# Mutating a Minibinder Against a RICIN Domain-Containing Protein

The target is a RICIN domain-containing protein from Actinomycetes, possibly a single domain of it.

Target sequence: MAKFTATLMARHSNKLASVIGESADKGAKVVQWTDKGKTNQEWSLETTNAGYYVVRAVHSGKALSVLGEGLQDGAEAVQWDYVNKLNQEWRLVQQDNGYFSIEARHSGKALSVTAEGGEDGATLVQWAYKGKHNQHFRLG

Starting binder sequence: EGRVEANKGLSLEEIKKKFYDHMDLAIKIFYQVMEVKAERGYSKEELRKKFDEFFKEIREDIEEFIKEYEEKKRQ

Here is the predicted structure of the unmutated complex.
């Protein structure tokens, strides 16, 4: 399966999707954080047969997942052991200016920084796509 | 899943097109990522290594697809 690594930089804040505290634990939250050049801020993207991606934090090998297969707006993004479930697979949709929205397969909702927060530690969640910059990511 | 059910009626040519469209998109995304890495100051050596690794995987996916496609064509 074709695979590559990238940072995921939120457009509104220029901060990177990061596993909080460099935790290796399943269930650890994904937050935005200032780029520190660390592997908890680097993601391996691997294609699936259906055109979706499994997105793994490089430091832990764990998959970006929507906690509990939640369908609601605000359900948290966490790292979790990959168990071949749709809440762990993501569609990359090209938006304008080279940014992407990153949409969970199970819900169709976009990876978003909560409340358009600008601070380190603001959590990532799924949310209905609204086209706002806190739902846009530059892959790098 | 409606998309899975819709794909069951696809001809072999449609399946082939869908696979290559998926690979083309993955390659497009990869090139954009490599451009950003170059802007971030990755060395030419590091970028070349990442390029080689990615296209090795692409070749393997295509080889697996061709094998499966040719087997289905015989049926």
């Amino acid at each position: 399966m074709a695979k590559f690594t990238a940072t995921l930089m939120a457009r509104h804040s220029n901060k990177l999707a990061s596993v909080i505290g460099e935790s290796a634990d399943k269930g650890a939250k994904v937050v935005q954080w200032t780029d520190k050049g660390k592997t908890n801020q680097e993601w391996s993207l691997e294609t699936t047969n259906a055109g979706y991606y499994v997105v793994r934090a490089v430091h832990s090998g764990k998959a970006l997942s929507v906690l509990g297969e939640g369908l609601q707006d605000g359900a948290e993004a966490v790292q979790w052991d990959y168990v071949n479930k749709l809440n762990q697979e993501w569609r990359l949709v090209q938006q304008d200016n080279g940014y992407f929205s990153i949409e969970a397969r199970h819900s169709g909702k976009a990876l978003s920084v909560t409340a358009e927060g600008g601070e380190d530690g603001a959590t990532l969640v799924q949310w209905a796509y609204k086209g706002k910059h806190n739902q846009h990511f530059r892959l790098g | 899943e409606g998309r899975v059910e819709a794909n069951k009626g696809l001809s072999l040519e449609e399946i082939k097109k869908k696979f290559y469209d998926h690979m083309d998109l993955a390659i497009k995304i990869f090139y954009q990522v490599m451009e950003v890495k170059a802007e971030r100051g990755y060395s030419k050596e590091e970028l070349r290594k990442k390029f080689d690794e990615f296209f090795k995987e692409i070749r393997e996916d295509i080889e697996e697809f061709i094998k499966e496609y040719e087997e289905k064509k015989r049926q």

All structures and outcomes described here come from model predictions, not from experiments.

## 1. Val36Ile

Val36Ile, in helix 2 of the binder, leaves computed binding about where it was. Valine rests against Arg138 and Gly140 at the end of the target chain, and isoleucine meets the same residues. Both side chains are branched and hydrophobic, and the extra carbon seems to fit without finding anything new to bury. The starting design remains the current lead.

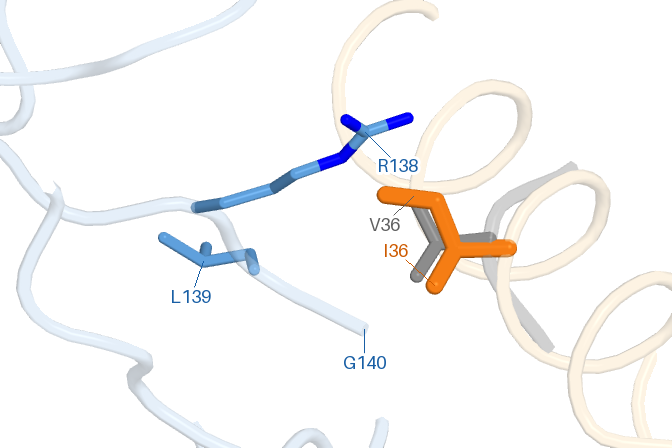
Val36Ile, with the old side chain in gray, the new one in orange, and target residues Arg138, Leu139 and Gly140 in blue. Each close-up shows one of several predicted models, with close polar atoms joined by dashes; some don't hold up in repeat predictions, and the text doesn't count them.

## 2. His22Phe

The helix 2 mutant His22Phe outperforms the current lead in silico. Histidine lies against the target's Thr47 and Gly51. Phenylalanine keeps those contacts and also reaches Tyr52 and Tyr53 on a target strand. Elsewhere, binder Asp61 gains a hydrogen bond to target Thr47.

A plausible reading is that this partly aromatic patch suits a larger, nonpolar ring, which has no nitrogens to strip of water as it is buried. His22Phe is carried forward.

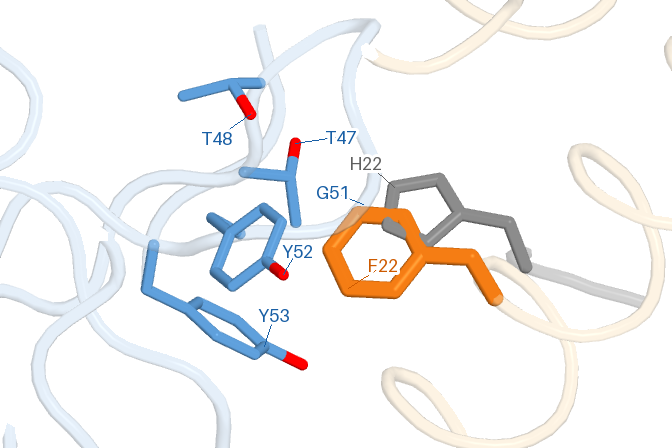
His22Phe beside target residues Thr47, Thr48, Gly51, Tyr52 and Tyr53.

## 3. Glu57Pro

With Glu57Pro in helix 3, the modelled interface deteriorates. Glutamate sits against target Ala2 and hydrogen-bonds to the backbone of target Lys3, whereas proline only grazes target Met1. One helical turn away, binder Asp61 loses its packing against Met1 and its hydrogen bonds to the target's Ala2 backbone and Thr47.

Proline removes a negative charge near the start of the target chain, and it lacks the amide hydrogen that a regular helix needs. Either could contribute to the loss. The current lead keeps Glu57.

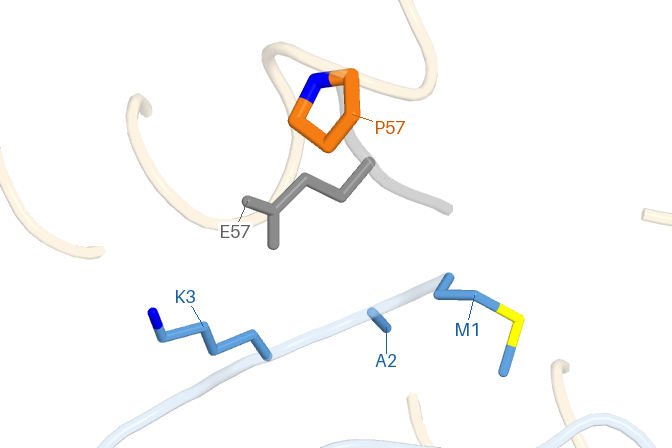
Glu57Pro with the target's Met1, Ala2 and Lys3.

## 4. Lys28Asp

Lys28Asp reverses a charge on helix 2 and is expected neither to help nor to hurt. In the current lead, the lysine has no lasting contact with the target, and aspartate merely brushes target Gln94. With so little interaction before or after, the sign of the charge appears unimportant. The mutation is not kept.

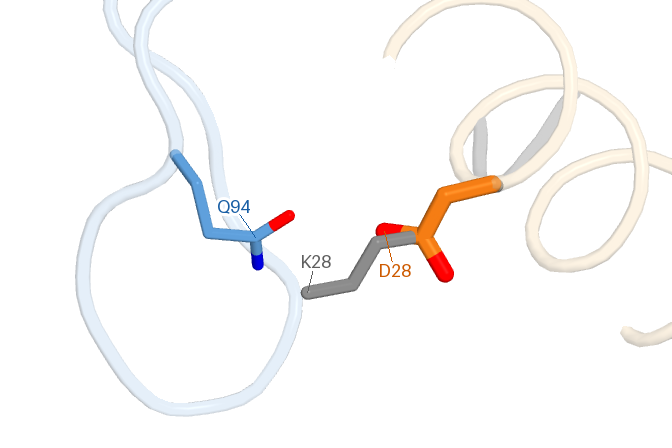
Lys28Asp near target Gln94.

## 5. Glu57Ile

Computed binding goes down with Glu57Ile. Isoleucine settles against the target's Met1 and Ala2, but its side chain cannot make glutamate's hydrogen bond to the backbone of target Lys3. Binder Asp61 loses its hydrogen bond to target Thr47, while binder Arg40 gains a salt bridge with target Glu42.

Isoleucine and proline both replace an acidic group with hydrocarbon, which suggests that this helix 3 site prefers a polar or negatively charged residue. Glu57 stays in place.

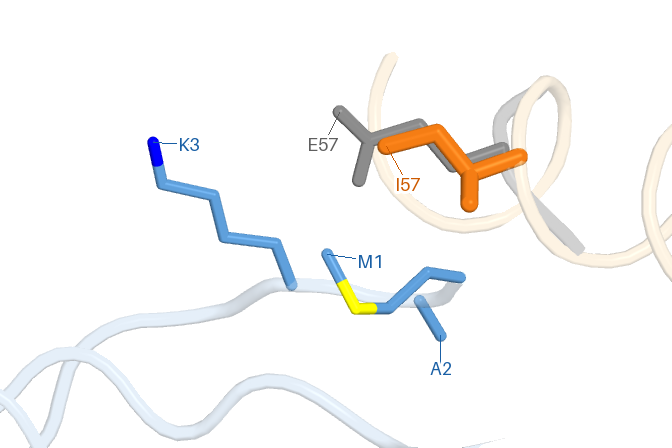
Glu57Ile alongside target residues Met1, Ala2 and Lys3.

## 6. Ala26Thr

The modelled interface improves with Ala26Thr, one turn along helix 2 from binder Phe22. Alanine scarcely reaches the target's Phe4, Thr47 and Tyr53. Threonine fits against Thr47 and Tyr53 and forms a hydrogen bond with that tyrosine, although binder Phe54 loses its contact with target Ala2.

Threonine is generally less favorable in a helix than alanine. Here, filling spare room while giving its hydroxyl a partner probably outweighs that cost. Ala26Thr joins His22Phe in the current lead.

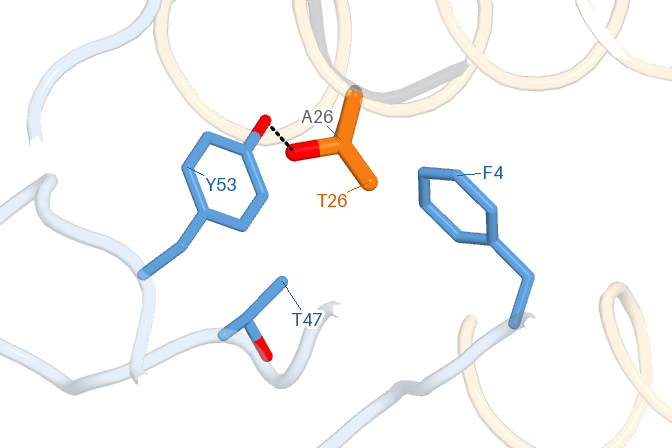
Ala26Thr with target residues Phe4, Thr47 and Tyr53.

## 7. Arg3Phe

Arg3Phe, in helix 1, is expected to enhance affinity. The arginine lay against target Tyr52 in the starting design but has no stable partner on the target in the current lead. Phenylalanine leans on Asn49, in a target loop. The backbone of binder Glu1 now hydrogen-bonds to Asn49, and binder Asn7 bonds to that residue's backbone, while binder Ala6 gives up contact with target Ala50.

The ring may help seat helix 1 against the loop, so part of the benefit could come through its neighbors. The current lead becomes Arg3Phe/His22Phe/Ala26Thr.

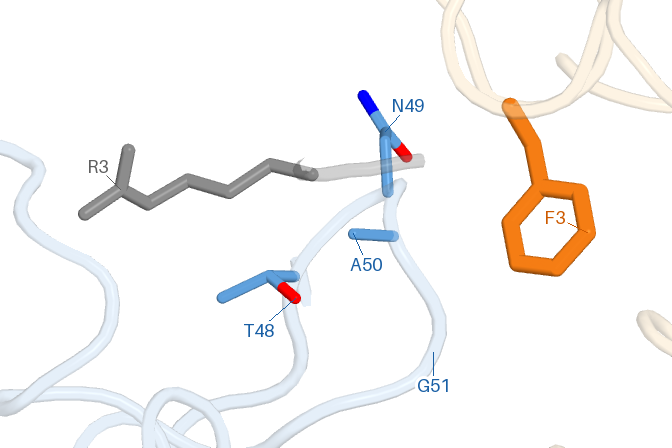
Arg3Phe, with the old binder overlaid on the new pose, near target residues Thr48, Asn49, Ala50 and Gly51.

## 8. Lys28Glu

The Lys28Glu mutant performs on a par with the current lead in silico. By this stage, the helix 2 lysine lies along target Gln94 and hydrogen-bonds to it, and glutamate retains only a glancing contact. Losing the bond has no evident cost, perhaps because water can satisfy such polar groups about as well as they satisfy each other. Lys28 is retained.

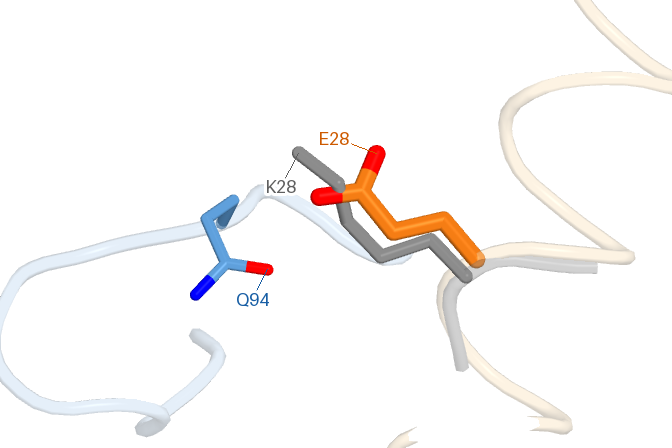
Lys28Glu next to the target's Gln94.

## 9. Glu1Leu

Computed binding holds steady when Glu1Leu changes the binder's first residue, in the loop before helix 1. Glutamate and leucine both hydrogen-bond to target Asn49 through their own backbone. That bond does not use the side chain, which likely explains why a charged residue and a hydrophobic one fare alike. The current lead is unchanged.

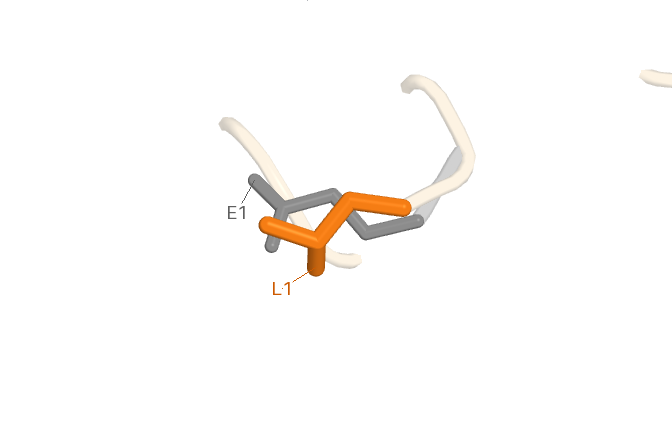
Glu1Leu, with no target residue near enough to be drawn.

## 10. Asn7Tyr

Asn7Tyr, in helix 1, makes no appreciable difference to predicted affinity. Asparagine hydrogen-bonds to the backbone of target Asn49. Tyrosine instead bonds to the backbone of target Ala50 and rests against that residue, while binder Ala6 loses contact with Asn49. This looks like an even trade between ways of holding the same loop, and the mutant is set aside.

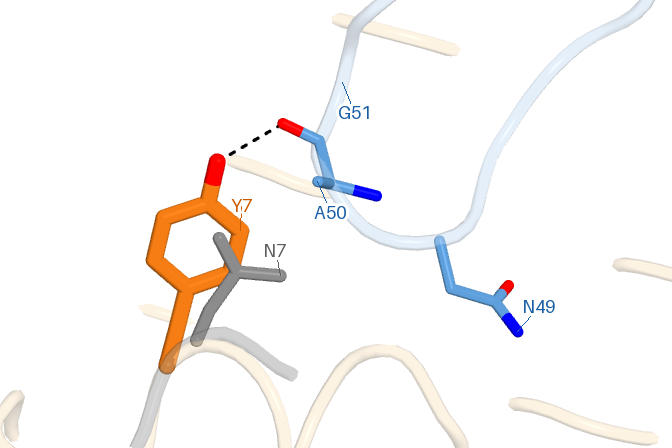
Asn7Tyr with target residues Asn49, Ala50 and Gly51.

## 11. Lys37Asp

Reversing another helix 2 charge with Lys37Asp leaves the modelled interface about as good as before. Lysine hydrogen-bonds to the backbones of target Thr5 and Gly140 and lies against Gly140, which the shorter aspartate hardly reaches.

Meanwhile, binder Ile29 gains contact with target Leu139, and binder Gln32 picks up a hydrogen bond to the Leu139 backbone while losing its packing against target Gly98. These shifts may offset the missing lysine bonds. The current lead keeps Lys37.

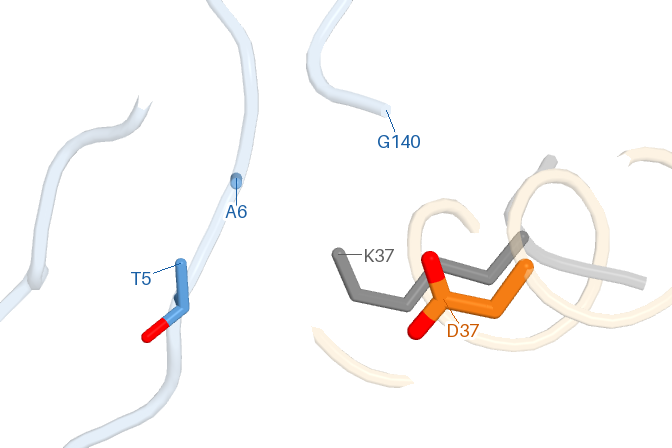
Lys37Asp beside the target's Thr5, Ala6 and Gly140.

## 12. Arg40Gln

Arg40Gln, farther along helix 2, is neutral in silico. Arginine donates a hydrogen bond to the backbone of target Gly140, which glutamine only skims. Binder Lys37 also loses its bond to the backbone of target Thr5, and binder Gln32 no longer nestles against target Gly98. The contacts show only losses and do not explain the even result. The mutation is not adopted.

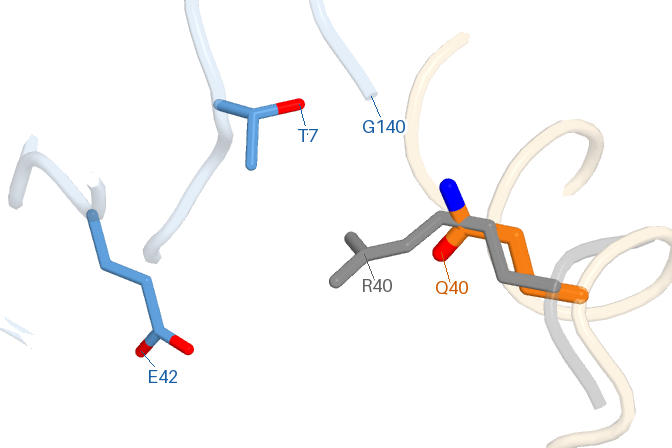
Arg40Gln with target residues Thr7, Glu42 and Gly140.

## 13. Arg40Asn

With Arg40Asn, computed binding is essentially unchanged. Asparagine is shorter than glutamine and makes no persistent contact with the target, so the bond to the target's Gly140 backbone disappears. The packing of binder Gln32 against target Gly98 goes too. Taken together, the amide mutants suggest that arginine's reach and charge add little here. The current lead stands.

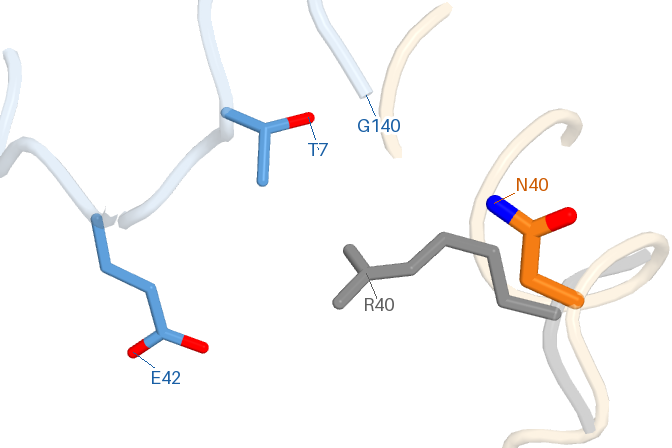
Arg40Asn near the target's Thr7, Glu42 and Gly140.

## 14. Gly2Lys

Gly2Lys, in the binder's opening loop, is expected to leave affinity much as it is. Glycine has only a faint contact with target Asn49, and the same is true of lysine. The long, charged side chain finds no new partner on the target and presumably stays in solvent. Gly2 is kept.

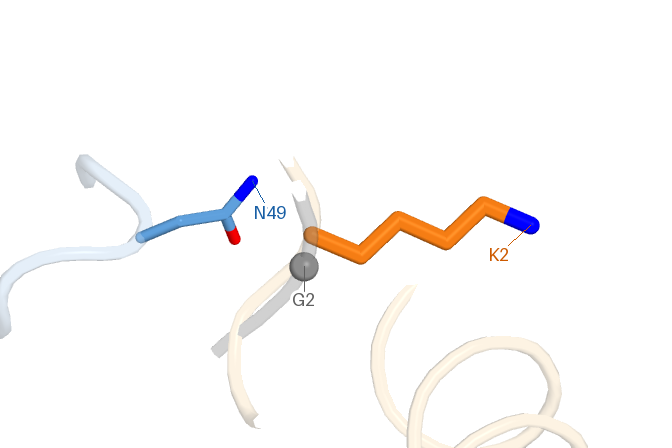
Gly2Lys beside target Asn49.

## 15. Glu1Met

The Glu1Met mutant roughly matches the current lead in silico. Methionine preserves the hydrogen bond between the binder's backbone and target Asn49, as leucine did, and its flexible nonpolar side chain adds no contact. This supports the idea that the main chain does the work at this position. The mutation is not carried forward.

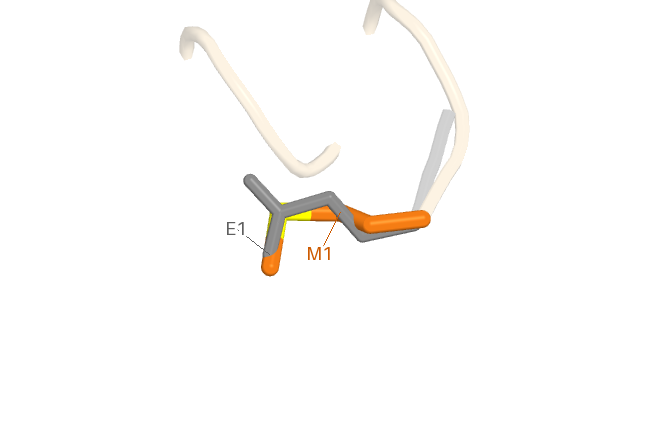
Glu1Met, shown without target residues because none lies close enough.

## 16. Phe22Gly

Phe22Gly is expected to reduce affinity. The phenylalanine ring on helix 2 covers the target's Thr47, Gly51, Tyr52 and Tyr53, while glycine, with no side chain, holds on to none of them. Glycine also tends to loosen helices.

Phenylalanine has now outperformed both histidine and glycine, which points to broad nonpolar coverage of this patch as the useful feature. The current lead retains Phe22.

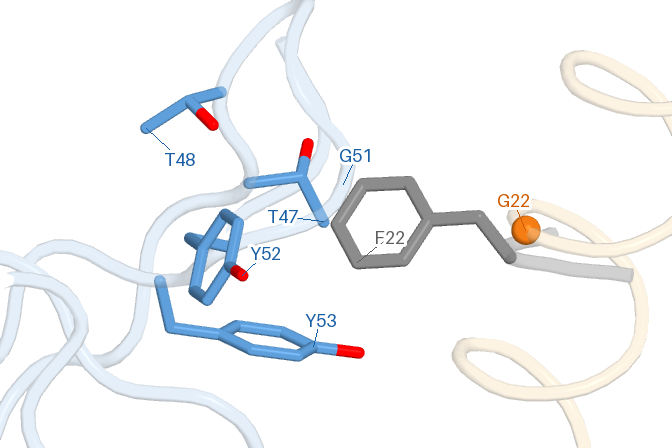
Phe22Gly with target residues Thr47, Thr48, Gly51, Tyr52 and Tyr53.

## 17. Gln32Arg

The modelled interface neither improves nor deteriorates with Gln32Arg in helix 2. Glutamine sits against Gly98, in a target loop, and hydrogen-bonds to its backbone. Arginine makes only light contact with the target's Asn97, Gly98 and Leu139. The glutamine's contacts have shifted in other mutants too, so it may be a loosely held residue that contributes little. Gln32 stays.

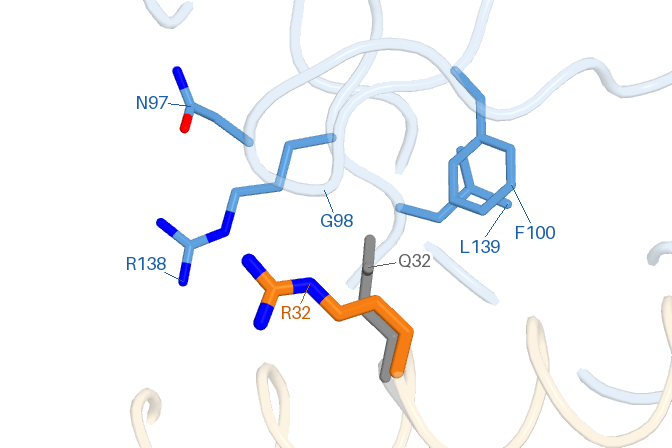
Gln32Arg among target residues Asn97, Gly98, Phe100, Arg138 and Leu139.

## 18. Val36Ile

Val36Ile, now made on the Arg3Phe/His22Phe/Ala26Thr background, brings no clear change in computed binding. Here valine contacts only target Gly140, and isoleucine extends to target Arg138 as well. The added contact apparently buries too little surface to matter, and these side chains prove interchangeable in both backgrounds. The current lead keeps valine.

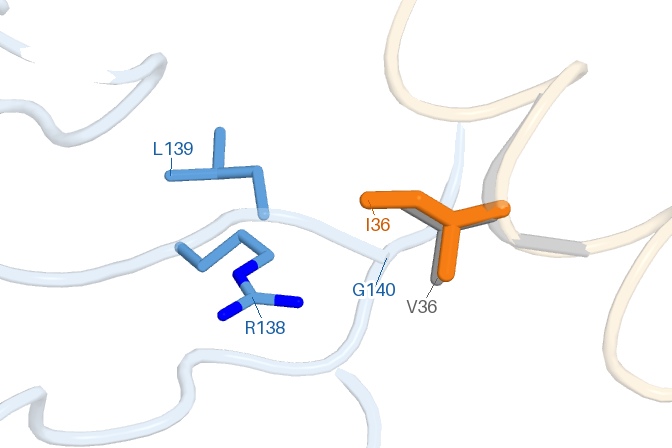
Val36Ile next to the target's Arg138, Leu139 and Gly140.

## 19. Glu57Asp

Shortening the helix 3 acid with Glu57Asp leaves predicted affinity about level. Aspartate lies against the target's Met1 and Ala2 but lacks glutamate's hydrogen bond to the backbone of target Lys3. Binder Arg40 gains a salt bridge with target Glu42.

Isoleucine showed these same changes and underperformed, so the Lys3 bond alone is unlikely to decide the outcome. Keeping an acidic side chain fits all the variants better, although proline and isoleucine were tested on an earlier lead, where both also cost binder Asp61 its bond to target Thr47. Glu57 is retained.

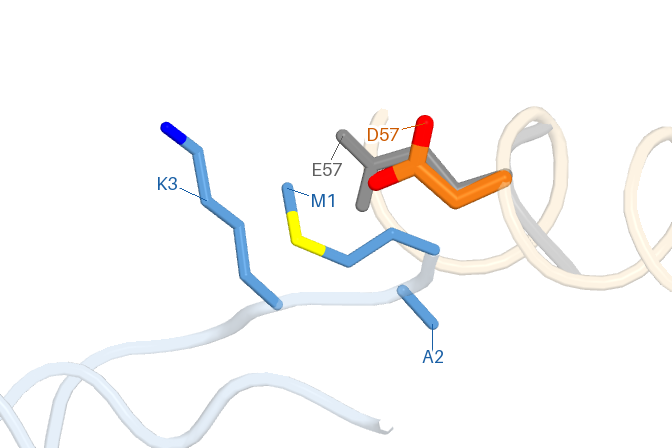
Glu57Asp with target residues Met1, Ala2 and Lys3.

## The final design and what the target wants

The best design overall is Arg3Phe/His22Phe/Ala26Thr. It outperforms the starting binder in silico by a large margin, and its interface is predicted with confidence.

Final binder sequence: EGFVEANKGLSLEEIKKKFYDFMDLTIKIFYQVMEVKAERGYSKEELRKKFDEFFKEIREDIEEFIKEYEEKKRQ

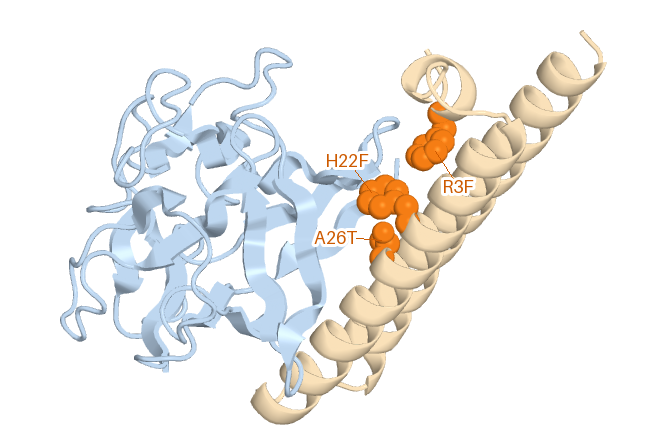
The whole final complex, with the target in pale blue, the binder in pale orange, and the side chains changed by Arg3Phe/His22Phe/Ala26Thr as orange spheres.

The predictions favor a binder that fits closely against the target's stretch from Thr47 to Tyr53. Binder position 22 does best with a nonpolar aromatic ring spanning Thr47, Gly51, Tyr52 and Tyr53. Position 26 benefits from a small side chain that can both fill space and hydrogen-bond to target Tyr53. At position 3, the preference is for phenylalanine against target Asn49, with hydrogen bonds from nearby binder residues.

Next to this region, binder Ile29, Phe30, Val33, Phe54 and Ile58 form a hydrophobic face over the target's Ala2, Phe4, Ala6, Leu92, Phe100 and Leu139. None was mutated, so the case for keeping them nonpolar rests on modelled contacts alone. Binder Asp61, which hydrogen-bonds to the backbones of target Met1 and Ala2, is likewise untested. At nearby binder position 57, the predictions favor an acid, either glutamate or aspartate.

The substitutions tried at binder positions 1, 2, 7, 28, 32, 36, 37 and 40 make little computed difference individually, even when they remove a hydrogen bond. The changes to avoid, according to the predictions, are stripping the ring from position 22 and placing proline or a branched hydrophobic residue such as isoleucine at position 57.